The target was L-rhamnose mutarotase from Actinomycetes, an enzyme that interconverts the anomers of rhamnose. Its site combined a helical surface bearing aromatic side chains with strands and loops from both ends of the chain, including an acidic stretch near the C-terminus.

Target sequence: MTTRIALALKLPAEALPEYARRHRDMSDDMRTSITAHGGRNFSIFAAPALGVVIVYVEVDRMDLWSRGADTEITKAWWSYMAQIMPTNEDLSPVSTDLDLVFHLD

Starting nanobody: ELQLVESGGGLVQAGGSLTVSCAASGDISSMSLSGWSRQAPGKERELVAEINRADYPEYADTVKGRFTISRDNAKNTLYLQMNSLKPEDTAMYYCAAWRSRGIFNPPEHWGQGTQVTVSG

Predicted complex (target, then binder):
């Protein structure tokens, strides 16, 4: 079963070039962690006029995906990205869930 | 804080129907995602049906057209109507809810499960 996740993450427009660069340079370990936790088609869209980026990912296994936060790879990535974006106390990005209202295969 | 209690499982003949329910102790309508998972002996737990805050349902291919997920926000209850049941649907059925589906977020809670057994 595929769960389609979309999130709006707060990001100041001036941080976008560095945000994009850090994702372009993402380590193989972090890339592998996303796919090992069931993520596919992980995409990020910039909406600087709205002060956000939109994260979209398709997840085949929500039980696996839900475990990814506990890895040292994820915690290191969050700590690194916290330098340029708003975060929660656990350093995860400040985000808003978006609700799927239509999907066409 | 949120408690989820499944009920309505039982023994049913192949081709039969059954509804399982999940009673929530708090406001289930605020959950970003609510759903039903199942686990058969020796298998991994799999999500088979989900519904979001906009009442948009999604189903696993193995149950699509046979199962219907619904939510009654006034009763804080999630339902799974199962029709045309097969022996392969035999499993412990669990409800789960996510307050946020953020990157890698765990579910808020899951219940004890309710056993559905389909005899051929």
């Amino acid at each position: 079963m595929t769960t389609r996740i979309a999130l709006a993450l707060k990001l100041p427009a001036e941080a976008l070039p560095e945000y994009a660069r850090r994702h372009r340079d993402m380590s193989d370990d972090m890339r592998t962690s996303i796919t090992a936790h069931g993520g596919r088609n992980f995409s990020i869209f910039a909406a600087p006029a709205l002060g956000v980026v939109i994260v979209y990912v398709e997840v085949d296994r929500m039980d696996l995906w839900s475990r990814g936060a506990d890895t040292e790879i994820t915690k290191a990535w969050w700590s690194y990205m916290a330098q340029i974006m708003p975060t929660n106390e656990d350093l995860s990005p400040v985000s808003t869930d978006l609700d799927l209202v239509f999907h066409l295969d | 804080e949120l408690q989820l209690v499944e009920s309505g499982g039982g023994l049913v003949q192949a081709g039969g129907s059954l509804t399982v329910s999940c009673a929530a102790s708090g406001d289930i309508s605020s959950m970003s995602l609510s759903g039903w998972s199942r686990q058969a002996p020796g298998k991994e737990r799999e999500l088979v049906a989900e519904i979001n805050r906009a009442d948009y349902p999604e189903y696993a291919d193995t149950v699509k057209g046979r199962f219907t997920i619904s939510r009654d926000n006034a009763k804080n209850t999630l339902y799974l109507q199962m029709n045309s049941l097969k022996p392969e649907d035999t499993a412990m059925y669990y409800c789960a809810a996510w307050r946020s589906r953020g990157i890698f977020n765990p579910p808020e809670h899951w219940g004890q499960g309710t056993q559905v057994t389909v005899s051929g």

Nothing was measured in the laboratory, and all structures and outcomes were computed. Each step mutated the template, the best binder up to that point. Numbering runs sequentially along each chain, not by an antibody scheme.

## Step 1: Positions 52 and 101

The binder's mutations were N to L at position 52 and R to K at position 101. N52 had hydrogen-bonded to the backbone of target L100, while R101 had engaged target I5, D97 and L98. The variant ranked far lower and could not be placed reliably on the target. Leucine's inability to replace the hydrogen bond was one possible cause.

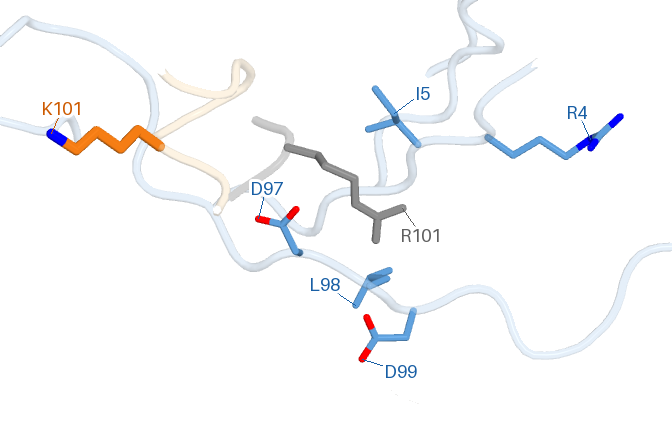
R to K at position 101, overlaid on the template's pose, with the old side chain gray, the new orange, and target residues including I5 and D97 blue. Here and below, any dashes link polar atoms that lie close in one sampled model; the description keeps to bonds found in a majority of the models.

## Step 2: Positions 103 and 105

CDR3 received I to L at position 103 and N to D at position 105. I103 had rested against target L7, F42 and W65, and the N105 backbone had hydrogen-bonded to target S66. The ranking hardly moved. Leucine kept only target W65 and aspartate approached the like-charged target D70, but new contacts elsewhere may have compensated.

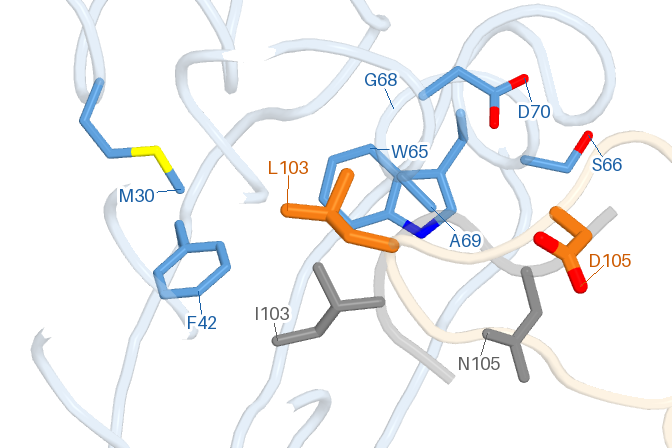
I to L at position 103 and N to D at position 105, near target W65 and D70.

## Step 3: Positions 53 and 58

R to T at position 53 and E to Y at position 58 replaced CDR2 residues salt-bridged to target D99 and R4, respectively. The pair was expected to reduce affinity greatly. Threonine hydrogen-bonded to target D99 and tyrosine covered target M1, T3 and L100, apparently a poor exchange for the charge pairing.

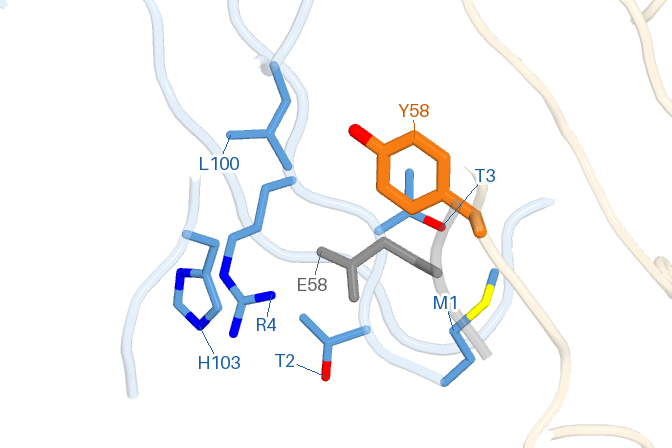
E to Y at position 58, beside target M1, T3, R4 and L100.

## Step 4: Positions 58 and 102

E to L at position 58 accompanied G to A at position 102. E58 had paired with target R4, and G102 had grazed target L7, W65 and D97. Predicted affinity was essentially unchanged. Leucine met target M1 and T2 while alanine leaned on target L7, so packing perhaps offset the missing salt bridge.

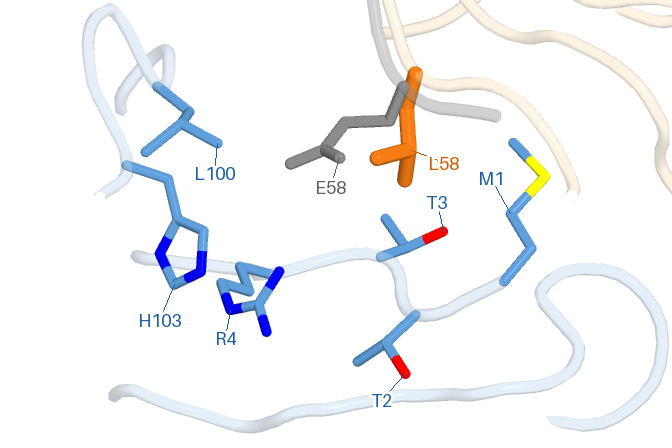
E to L at position 58, beside target M1, T2 and R4.

## Step 5: Positions 32 and 102

Next came S to N at position 32, in CDR1, and G to R at position 102. S32 had hydrogen-bonded to target D97, whereas G102 had made little contact. This variant ranked level with the template. Asparagine preserved the bond and arginine paired with target D90, a gain possibly cancelled by hydrogen bonds lost elsewhere in CDR3.

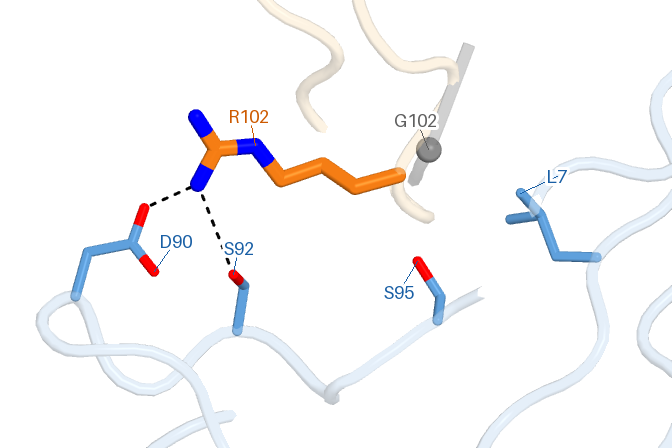
G to R at position 102, near target L7 and D90.

## Step 6: Positions 52 and 59

N to I at position 52 was combined with Y to N at position 59. N52 had bonded to the backbone of target L100, and Y59 had only brushed target M1. The design ranked much lower, with no dependable binding geometry. A hydrophobic replacement for N52 had again accompanied a collapse, suggesting that its hydrogen bond mattered, although it was never changed alone.

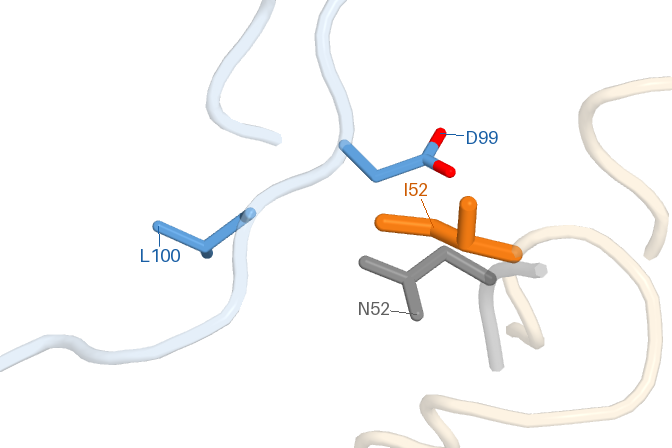
N to I at position 52, near target D99 and L100.

## Step 7: Positions 56 and 98

The mutations were Y to I at position 56 and W to Q at position 98. Y56 had lain across target L100, V101 and F102 and bonded to the backbone of target H103; W98 had contacted target M62 and S66. A large reduction in affinity was expected. Isoleucine scarcely reached the target and glutamine held no lasting contact, probably because neither could cover the surface an aromatic ring had.

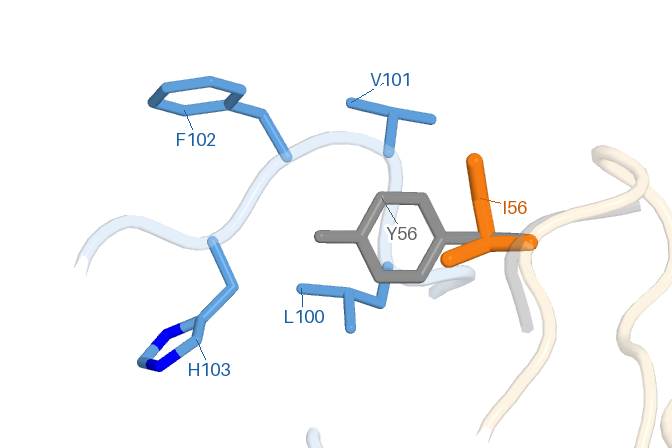
Y to I at position 56, facing target L100 through H103.

## Step 8: Positions 58 and 102

E to Y at position 58 replaced the partner of target R4, and G to Y at position 102 replaced the lightly engaged glycine. The variant ranked lower. Y58 spread over the target's N-terminus and Y102 reached target W78, S92 and P93. The bulky rings may have shifted the binder, whose E44 lost its salt bridge to target R61.

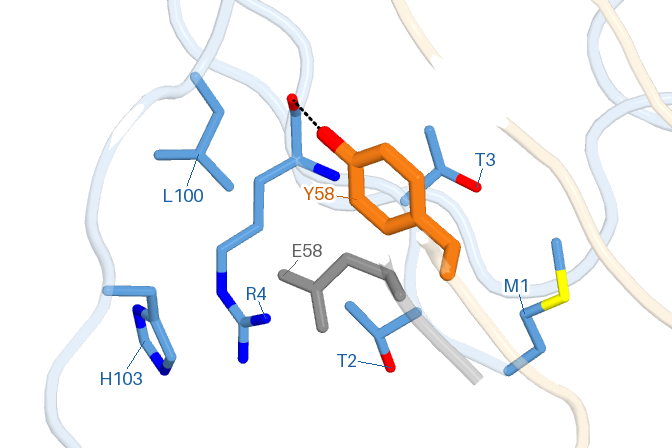
E to Y at position 58, with target M1 through R4 and L100.

## Step 9: Positions 56 and 99

Y to F at position 56 came with R to E at position 99. Y56 had spanned target L100 through H103, while R99 had no stable partner. Little change in affinity was predicted. Glutamate stayed unengaged, and phenylalanine preserved the packing without the hydrogen bond, implying that the ring mattered more than its hydroxyl.

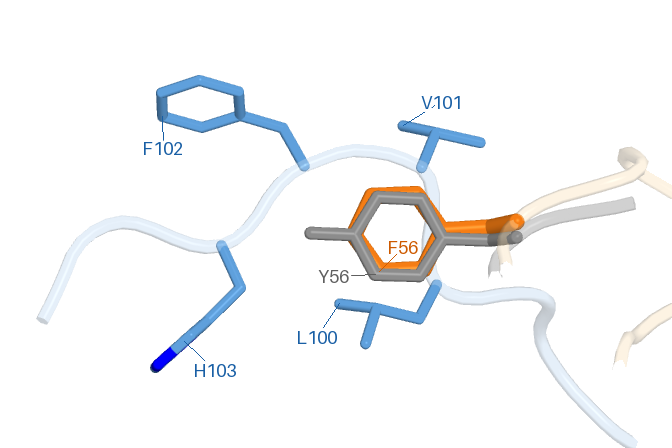
Y to F at position 56, facing target L100 through H103.

## Step 10: Positions 98 and 100

This step introduced W to N at position 98 and S to H at position 100. W98 had touched target M62 and S66, and S100 had hydrogen-bonded to target D97. The result ranked below the template. Histidine retained that bond, but asparagine lost touch with the target and binder S32 released target D97. Either the missing indole or crowding by histidine could have been responsible.

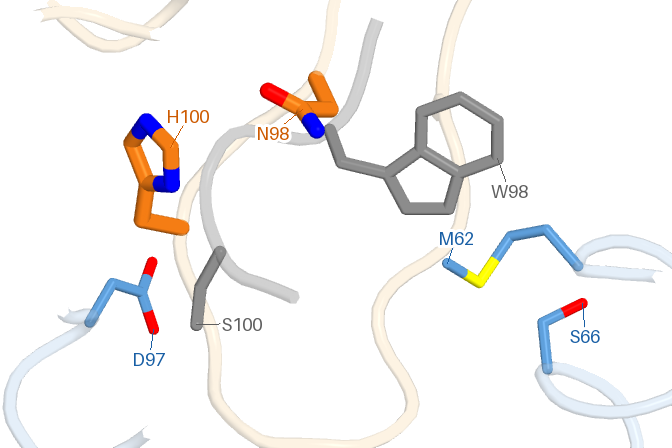
W to N at position 98 and S to H at position 100, with target M62, S66 and D97.

## Step 11: Positions 33 and 56

L to F at position 33 joined Y to F at position 56. L33 had skimmed target T3 and M62, and Y56 had covered target L100 through F102. These mutations were expected to reduce affinity. F56 kept that packing and F33 merely grazed target D97, which lost its salt bridge to binder R101. Since F56 had been tolerated earlier, bulk at position 33 seemed the likelier cause.

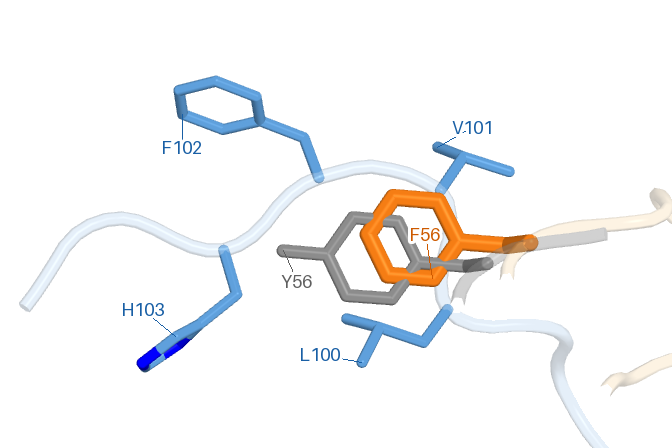
Y to F at position 56, against target L100, V101 and F102.

## Step 12: Positions 32 and 54

S to I at position 32 was paired with A to Y at position 54. S32 had bonded to target D97, and A54 had sat loosely beside target D99 through V101. The ranking fell. Isoleucine and tyrosine pressed against target D97 and D99, respectively, and the former aspartate lost polar bonds to binder positions 32, 53 and 101. Covering a carboxylate while removing its partners was probably costly.

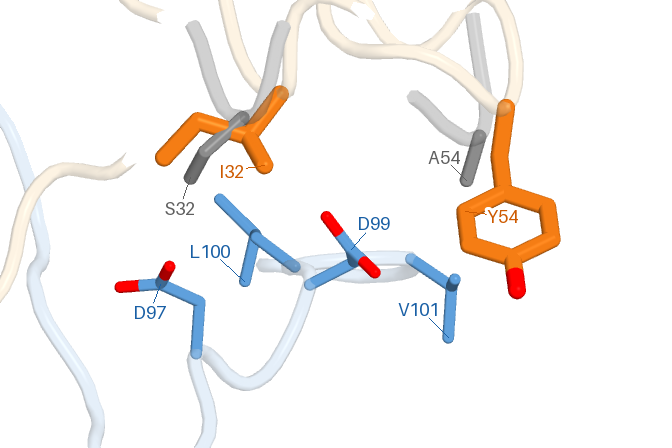
S to I at position 32 and A to Y at position 54, near target D97 and D99.

## Step 13: Positions 56 and 100

Y to E at position 56 replaced the ring on target L100 through F102, and S to E at position 100 replaced a hydrogen-bond partner of target D97. Expected affinity dropped sharply. E56 retained only target V101, while E100 bonded to the backbone of target D97 but approached its negative charge. Lost packing and repulsion plausibly both contributed.

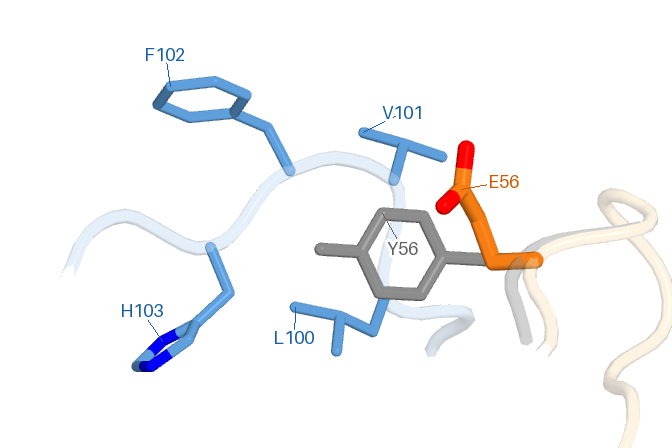
Y to E at position 56, facing target L100 through H103.

## Step 14: Positions 58 and 105

E to N at position 58 was made with N to L at position 105. E58 had paired with target R4, and the N105 backbone with target S66. The variant ranked higher and replaced the starting design as the template. N58 touched target M1 and hydrogen-bonded to the backbone of target T2, while L105 kept the backbone bond. A compact amide may have suited the target's N-terminus, though neither mutation was isolated.

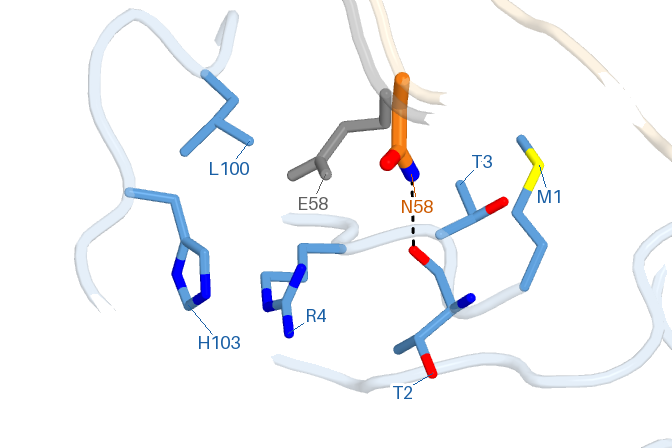
E to N at position 58, beside target M1, T2 and R4.

## Step 15: Positions 50 and 58

The new template received E to P at position 50 and N to T at position 58. Both old residues had touched target M1, with hydrogen bonds to target T3 and T2, respectively. The variant ranked about the same and was not kept. Both replacements retained only target M1, but added packing by binder R53, A54 and I103 perhaps made up the difference.

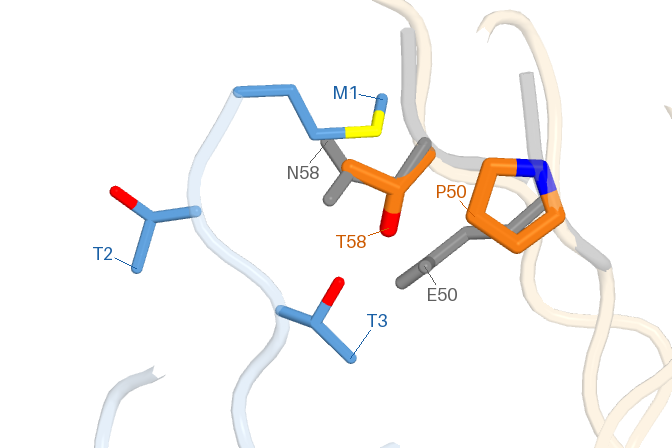
E to P at position 50 and N to T at position 58, beside target M1 through T3.

## Step 16: Positions 33 and 105

L to F at position 33 was tried with L to P at position 105. L33 had lightly contacted target T3 and M62, and the L105 backbone had bonded to target S66. The pair ranked lower. Proline kept that bond and added contact with target M62, which F33 only brushed. These contacts did not explain the decline, although F33 had accompanied one before.

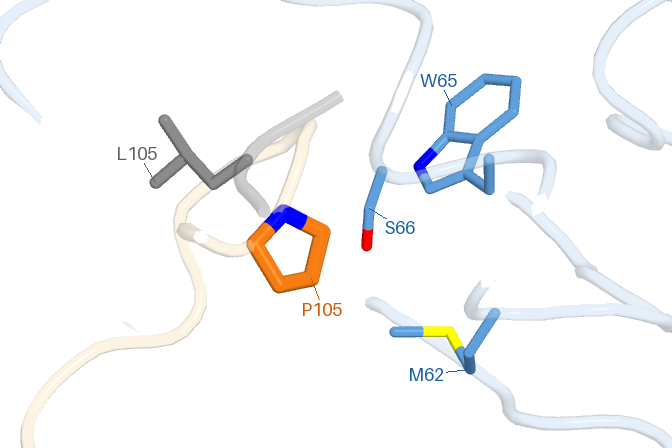
L to P at position 105, near target M62, W65 and S66.

## Step 17: Positions 101 and 104

R to K at position 101 was combined with F to W at position 104. In this template, R101 had engaged target I5 and D97 through D99, and F104 had nestled among target I34, H37, W65, G68, A69 and T74. The mutations were expected to enhance affinity, and both were kept. Lysine switched to target A69 and W78 and formed a salt bridge with target D90. Tryptophan occupied the same pocket and hydrogen-bonded to target T74 and the backbone of target G68. Either set of new interactions could have supplied the gain.

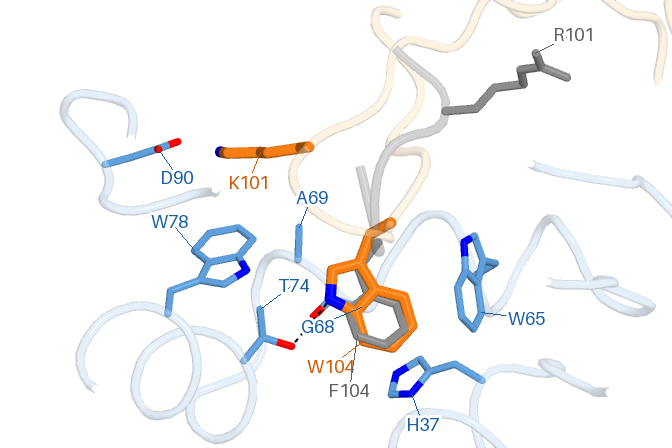
R to K at position 101 and F to W at position 104, with target G68, T74, W78 and D90.

## What the target favored

The best design came from step 17. It carried N58, K101, W104 and L105 and ranked far higher than the start, with a confidently predicted interface.

Final nanobody: ELQLVESGGGLVQAGGSLTVSCAASGDISSMSLSGWSRQAPGKERELVAEINRADYPNYADTVKGRFTISRDNAKNTLYLQMNSLKPEDTAMYYCAAWRSKGIWLPPEHWGQGTQVTVSG

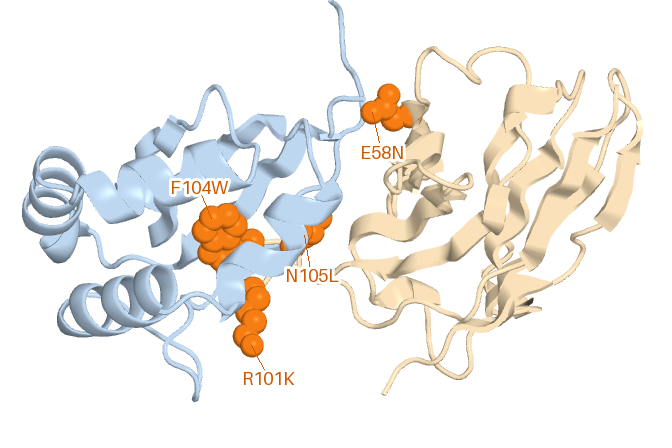
The final complex, with the target pale blue, the binder pale orange and side chains differing from the start as orange spheres.

Because mutations came in pairs, preferences at single positions remained inferences. The predictions favored aromatic binder residues at position 56 against target L100 through F102, at 98 against target M62, and at 104 in the helical pocket, with an aliphatic neighbor at 103. Along target D97 through L100 they favored polar partners: small hydrogen-bonding residues at binder positions 32 and 100, asparagine at 52 and arginine at 53. They also favored binder N58 together with L105, and K101 together with W104.

The predictions argued against hydrophobic replacements at binder positions 32 and 52, phenylalanine at 33, tyrosine at 58, removal of the rings at 56 and 98, and added negative charge beside target D97.